# Reshaping a nanobody against a Sphingomonas DUF6916 protein

The target is a DUF6916 family protein from Sphingomonas.

Target sequence: MTEELLPRPMVLEEFTPLVGKIVRVDCEPRNVDLTLVEAAPLPDRGATPRPPFVVIFHSDPKVKLLAGIYAMRSGSFGPALVYLENTVPPRDAVPGHYYQAVFN

Starting nanobody: QVQLQESGGGLVQAGGSLRLSCAASGSTSKFLYMGWYRQAPGKEREQVAGIYLTGGTNYADSVKGRFTISRDNDTVYLQMNSLKPEDTAVYYCAAYTLLSAYRGRSSPYWGQGTQVTVSS

Predicted starting complex, target first:
Amino acid sequence: MTEELLPRPMVLEEFTPLVGKIVRVDCEPRNVDLTLVEAAPLPDRGATPRPPFVVIFHSDPKVKLLAGIYAMRSGSFGPALVYLENTVPPRDAVPGHYYQAVFN
Amino acid sequence: QVQLQESGGGLVQAGGSLRLSCAASGSTSKFLYMGWYRQAPGKEREQVAGIYLTGGTNYADSVKGRFTISRDNDTVYLQMNSLKPEDTAVYYCAAYTLLSAYRGRSSPYWGQGTQVTVSS
Repeated sequence: MTEELLPRPMVLEEFTPLVGKIVRVDCEPRNVDLTLVEAAPLPDRGATPRPPFVVIFHSDPKVKLLAGIYAMRSGSFGPALVYLENTVPPRDAVPGHYYQAVFN
Repeated sequence: QVQLQESGGGLVQAGGSLRLSCAASGSTSKFLYMGWYRQAPGKEREQVAGIYLTGGTNYADSVKGRFTISRDNDTVYLQMNSLKPEDTAVYYCAAYTLLSAYRGRSSPYWGQGTQVTVSS
């Protein structure tokens, strides 16, 4: 029996407790662990149904995800569908790959 | 205030072993990456080994197969086996806080170093 995972709205407060924790992303050939390194509000211009925010993730250098929609889980969080895309790391950043999920 | 305290350095004969430890205190956040660096007299500081929060590791080519890094929360260890005189250096622990790709970045915290001397 297959449970269908559907998109749902999410809020910043679901992610702030996960900062500094490992999240697992379902993907092939094997599931991937990321670290949630930041969750922060974005400027709110009143054009979105909920306050916008961004979440930043890191993977070690040996792990690289392509942009796409992933089922993500961490402890009691999820599974939830999250769109991840690559983002530019800060100068002198710890090696690895950085991803963002933008919610608006 | 974050403080890093190294221990386990000392004098050892070639072929011997040492285990370095580094304990972090004073932090309310996890470290994304912790590692060991070393600096021999007259040389630049070089990375020896590192470990990510997710468990991924990396090693300098000169120590692969001889050194093993491990991590227990905010404490990082370096098991050094089959030591050579070329491993003589001050070993530094470094810890990198979580990064803010959107708002800035963090710099590493450094320990004061521990001397490792390998005699022939």

All structures and binding outcomes here are computed predictions, not measurements.

## The CDR loops around target V94, H58 and V37

The first candidate is Y33D+R105G. The binder's Y33, in CDR1, rests against target V94, while its R105, in CDR3, sits near the similarly charged target R91. The pair comes out far behind the starting design in the prediction, with no reliable binding pose. Losing the aromatic contact may outweigh any relief of charge repulsion, but the two effects cannot be separated.

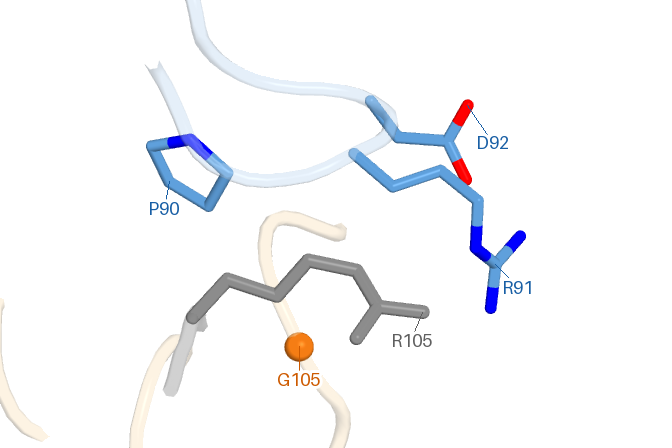
R105G laid onto the earlier pose near target P90, R91 and D92, with the old side chain gray, the new residue orange and the target blue. Here and below, any dashes link polar atoms that lie close in one sampled model; the description keeps to bonds found in a majority of the models.

L53F changes a CDR2 leucine that touches target T35. It is predicted to bind far worse, and the nanobody finds no convincing placement. A rigid ring may not fit where the branched leucine does.

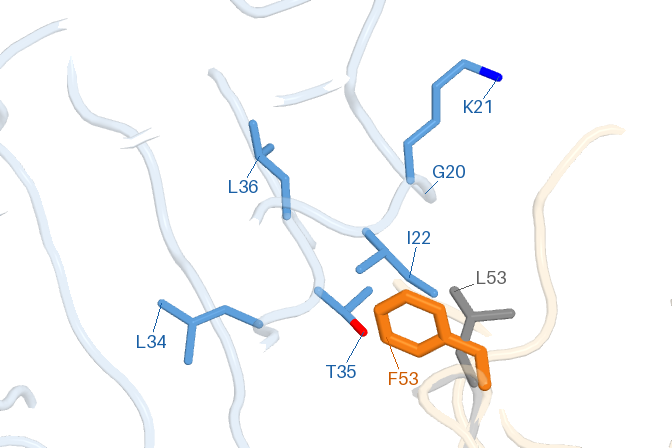
L53F laid onto the earlier pose, near target I22, L34 and T35.

Next is Y52K+G104Q. In CDR2, Y52 lies against target H58, D60, P61 and V94 and hydrogen-bonds to the backbone of target P95; G104, in CDR3, grazes target P90. This candidate falls far behind in the prediction, without a dependable pose. Lysine probably cannot replace the ring's broad contact, though losing a flexible glycine could also matter.

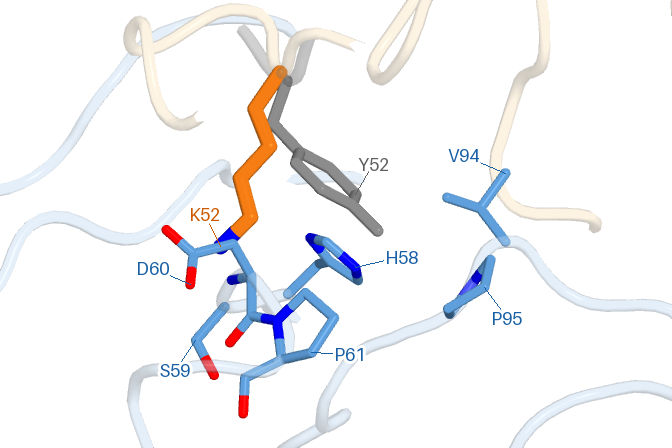
Y52K laid onto the earlier pose, among target H58, D60, P61 and P95.

Y52N alters that same tyrosine alone. Predicted binding is much worse, and no clear pose emerges. Asparagine can form hydrogen bonds, but is likely too short to reach target P95 or fill the ring's space.

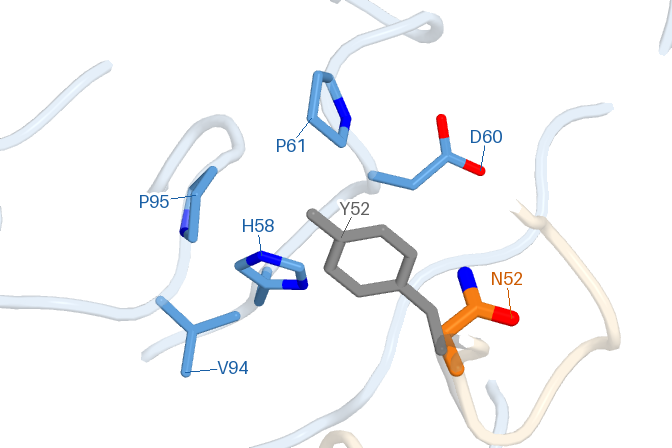
Y52N laid onto the earlier pose, beside target H58, P61 and P95.

Y52Q+R103V puts a longer amide there and replaces the CDR3 arginine that forms a salt bridge with target E38. It comes out far behind in the prediction, its placement uncertain. Either loss could be responsible, although every replacement of Y52 so far is consistent with a need for its ring.

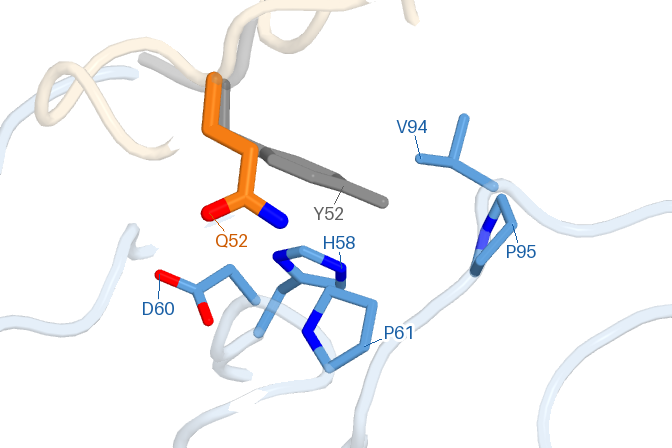
Y52Q laid onto the earlier pose, with target H58, D60, P61, V94 and P95.

L98W+R105Y changes two CDR3 residues: L98, which touches target V19, G20 and V37, and the arginine near target R91. The pair is predicted to bind far worse and has no trustworthy pose. Tryptophan may crowd the leucine's site, but the tyrosine could share the blame.

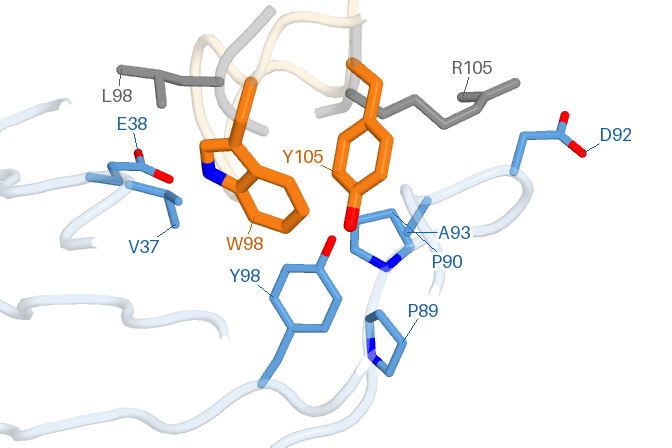
L98W+R105Y with target V37, E38, P90, D92 and Y98.

L98E places a carboxylate at that leucine's contact with target V19, G20 and V37. The prediction puts it far behind, again without a settled pose. Burying a charge against this largely nonpolar patch is probably costly.

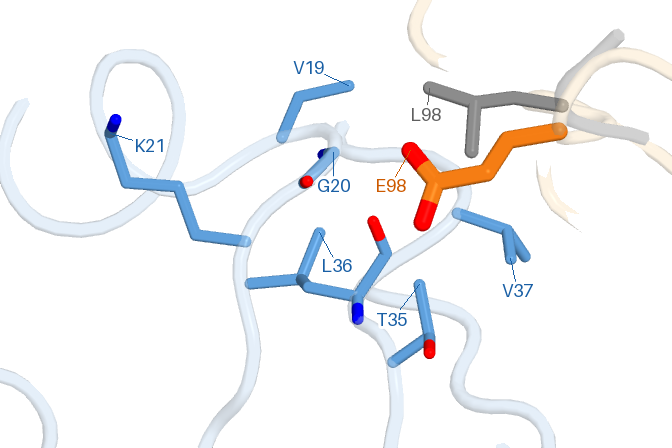
L98E laid onto the earlier pose, near target V19, G20 and V37.

In CDR1, L32N replaces a leucine nestled among target T35, V37, H58 and V94. It is predicted to bind much worse, with no reliable arrangement of the complex. Asparagine is similar in size but polar, suggesting that this position depends on hydrophobic packing. The starting design is still the current lead.

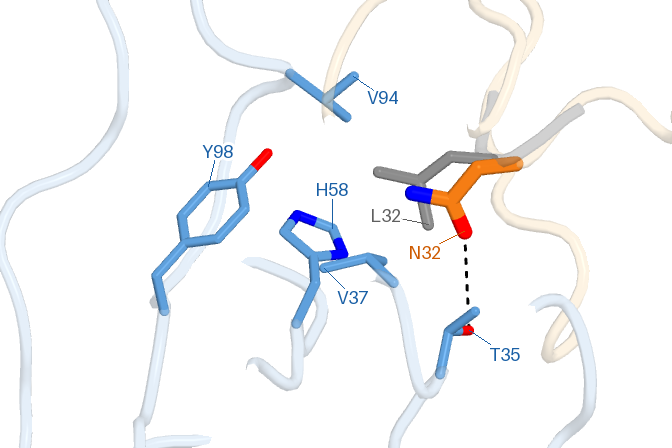
L32N among target T35, V37, H58, V94 and Y98.

## Target G20 and the loop from P89 to V94

K30S+L99W shortens a CDR1 lysine lying against target G20 and enlarges a CDR3 leucine touching target P90, A93 and Y98. It comes out ahead in the prediction and becomes the current lead. The binder's S30 hydrogen-bonds to the backbone of target G20, while its W99 spreads across target V37, I56, P89, P90 and Y98. The added hydrogen bond, the wider nonpolar contact or both may explain the gain.

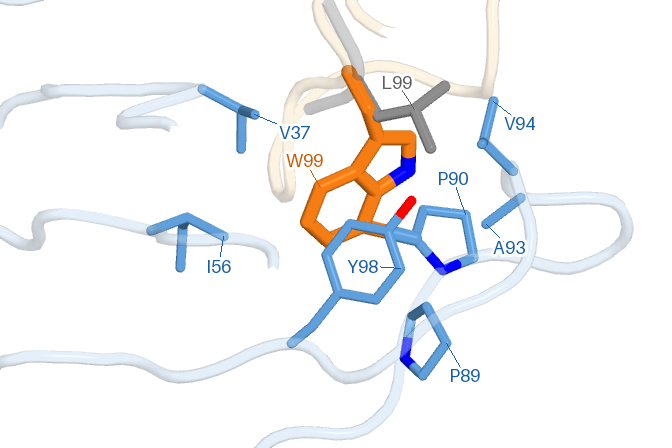
L99W with target V37, I56, P89, P90 and Y98.

On this new background, Y33V shrinks the CDR1 tyrosine beside target V94. Predicted binding is worse. Valine keeps that contact, but CDR3 rearranges: binder A101 gains packing and a backbone hydrogen bond with target V94, and binder Y102 meets target V37, while binder W99 loses target I56, P89 and P90. The tyrosine may help position the neighboring loop.

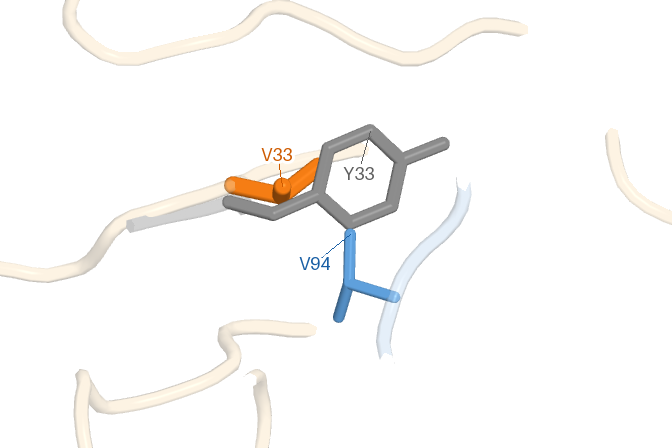
Y33V beside target V94.

S30D replaces the serine that hydrogen-bonds to target G20. It lands far behind the current lead in the prediction. Aspartate only brushes that glycine, and binder W99 again loses target I56, P89 and P90. One likely factor is that a carboxylate, unlike a hydroxyl, cannot donate a hydrogen bond to a backbone carbonyl.

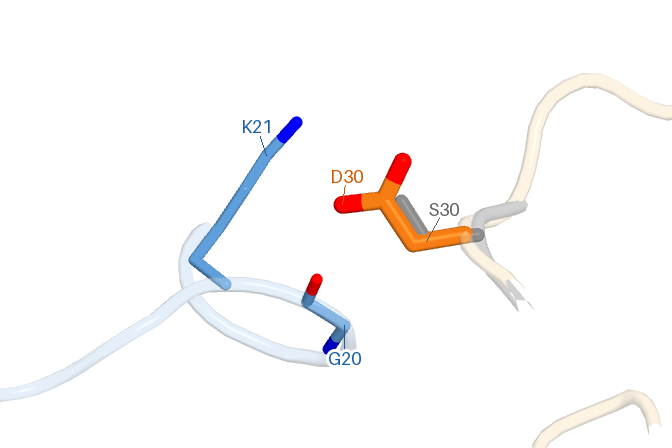
S30D near target G20 and K21.

## The target strands carrying I22, T35 and V37

L53W+T54P changes neighbors in CDR2. In the current lead, L53 touches target I22 and T35, and T54 touches target D33 and L34. The candidate is predicted to bind far worse and yields no credible pose. Tryptophan may be too bulky, as phenylalanine seemed to be, and proline may distort the loop.

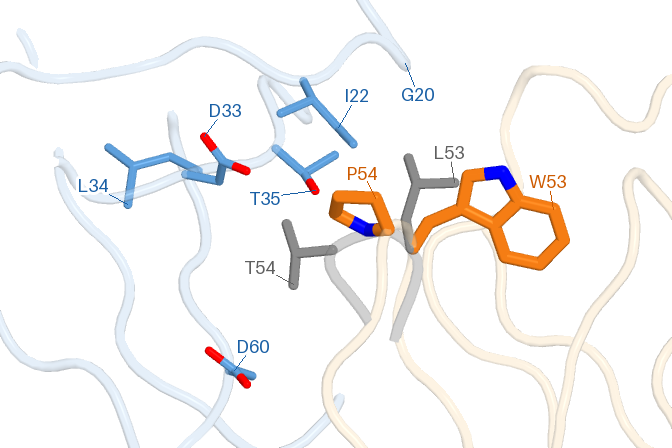
L53W+T54P laid onto the earlier pose, near target I22, D33, L34 and T35.

Y96W+L98V enlarges the CDR3 ring against target V94 and trims the leucine against target V19, G20 and V37. Predicted to bind better, it becomes the current lead, keeping K30S+L99W. Binder W96 still meets target V94, and binder V98 retains target G20 and V37. Elsewhere, binder W99 loses target P89 and Y98, and binder Y102 loses target V54. These contacts do not explain the gain, and neither substitution can be credited alone.

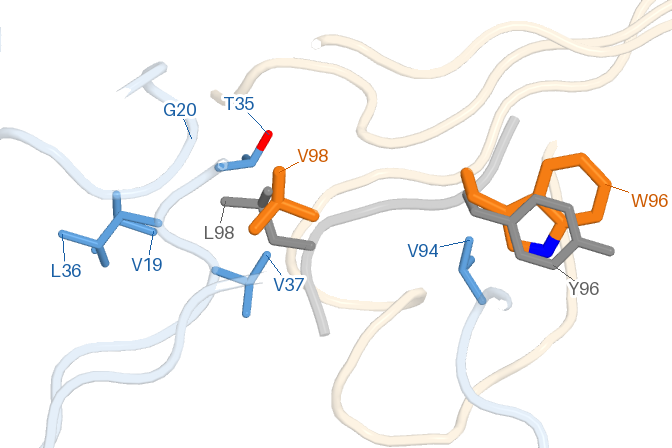
Y96W+L98V with target V19, G20, V37 and V94.

L53H puts a polar ring in place of the leucine touching target I22 and T35. It comes out far behind in the prediction. The nanobody adopts a different pose, with the histidine against target K62. Together with the phenylalanine and tryptophan candidates, this suggests that the original site suits an aliphatic side chain better than a ring.

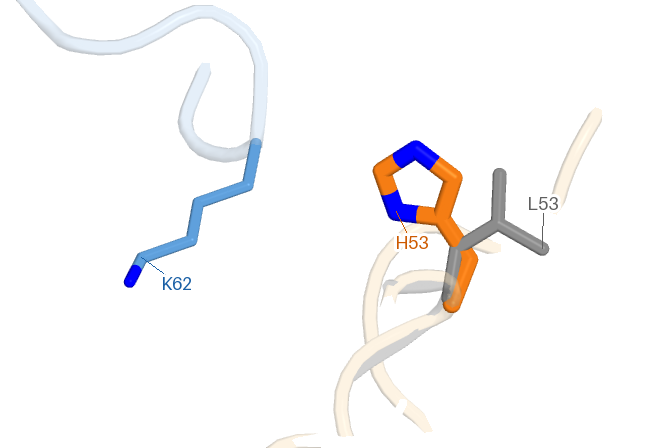
L53H near target K62, with the old binder laid onto the new pose.

## CDR3 beside target V94, E38 and D92

A101K lengthens a CDR3 alanine that now rests on target V94. The prediction places it behind the current lead. Lysine hydrogen-bonds to target T87 and touches target P90, but binder S30 loses both its hydrogen bond and its packing with target G20. The new contacts apparently do not repay what is lost.

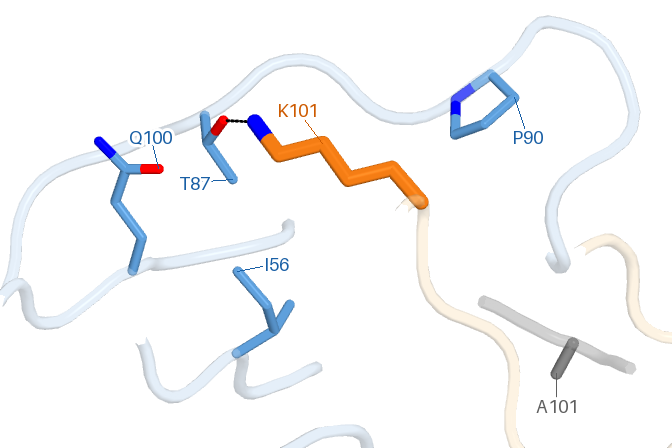
A101K near target I56, T87, P90 and Q100, with the old binder laid onto the new pose.

R103E reverses the charge of the arginine paired with target E38. It is predicted to bind far worse. Glutamate makes no lasting contact with the target, probably because an attraction has become a repulsion.

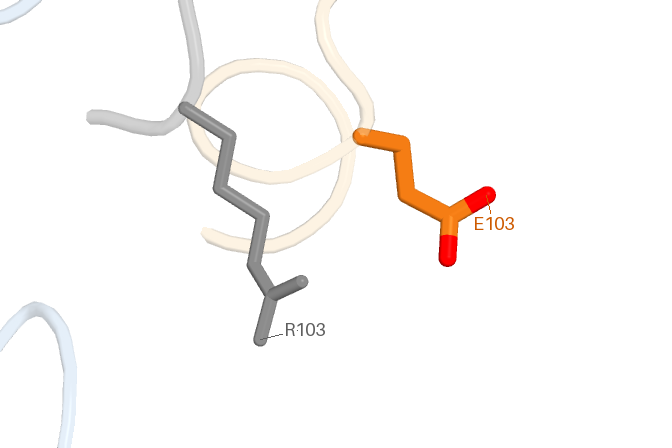
R103E with the old binder laid onto the new pose and no target residue close enough to draw.

S106G removes the side chain of a CDR3 serine that only skims target D92. It comes out ahead in the prediction and is carried forward. The glycine forms a backbone-to-backbone hydrogen bond with target D92, although binder S30 stops packing against target G20 and binder L53 loses target T35. Glycine's flexibility may let the loop bring its backbone within reach.

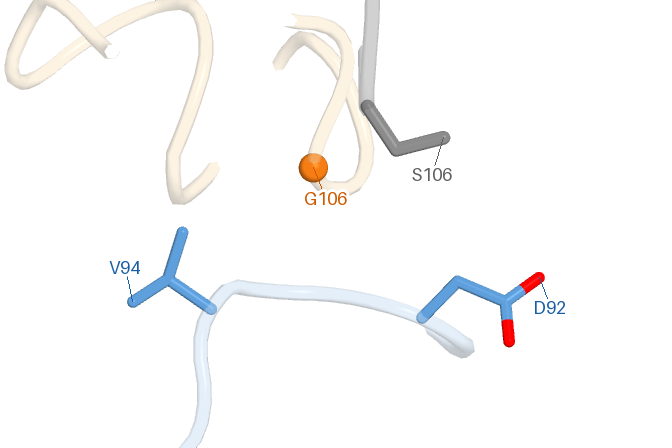
S106G with target D92 and V94.

## The whole interface

The best design carries K30S+Y96W+L98V+L99W+S106G. It is predicted to bind far better than the starting nanobody, with a confidently modelled interface.

Final nanobody: QVQLQESGGGLVQAGGSLRLSCAASGSTSSFLYMGWYRQAPGKEREQVAGIYLTGGTNYADSVKGRFTISRDNDTVYLQMNSLKPEDTAVYYCAAWTVWSAYRGRGSPYWGQGTQVTVSS

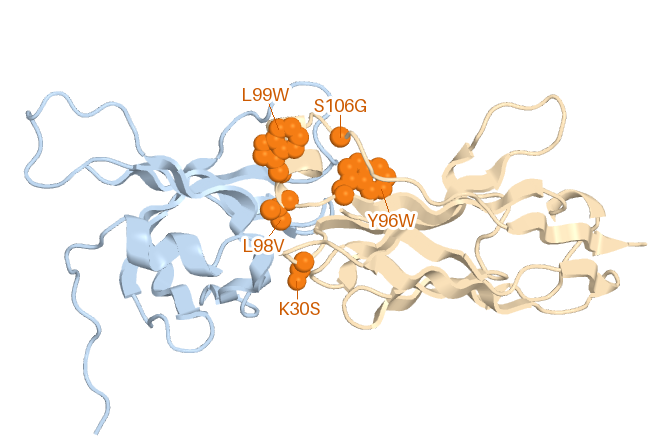
The final complex, with the target pale blue, the binder pale orange and the side chains that differ from the start as orange spheres.

The predictions favor a largely nonpolar contact around target V37, H58 and V94. On the binder, that means leucine at 32, aromatic residues at 33 and 96, and a modest hydrophobic side chain at 98. In CDR2, they favor tyrosine at 52, which combines packing with a hydrogen bond to target P95, and leucine at 53 against target I22, with binder T54 resting on target D33 and L34.

In CDR3, the favored design pairs R103 with target E38 and keeps small residues at 101 and 106, whose backbones hydrogen-bond to target V94 and D92. Binder Y102, never substituted, ends up covering target V37, E38, I56, P89, P90 and Y98. Binder W99 once occupied much of that patch, and neither it nor binder S30 is among the final contacts, so their lasting contribution is uncertain.

The predictions argue against acidic residues at binder positions 30, 98 and 103, asparagine at 32, rings at 53, lysine at 101, and giving up the tyrosine at 33 or 52.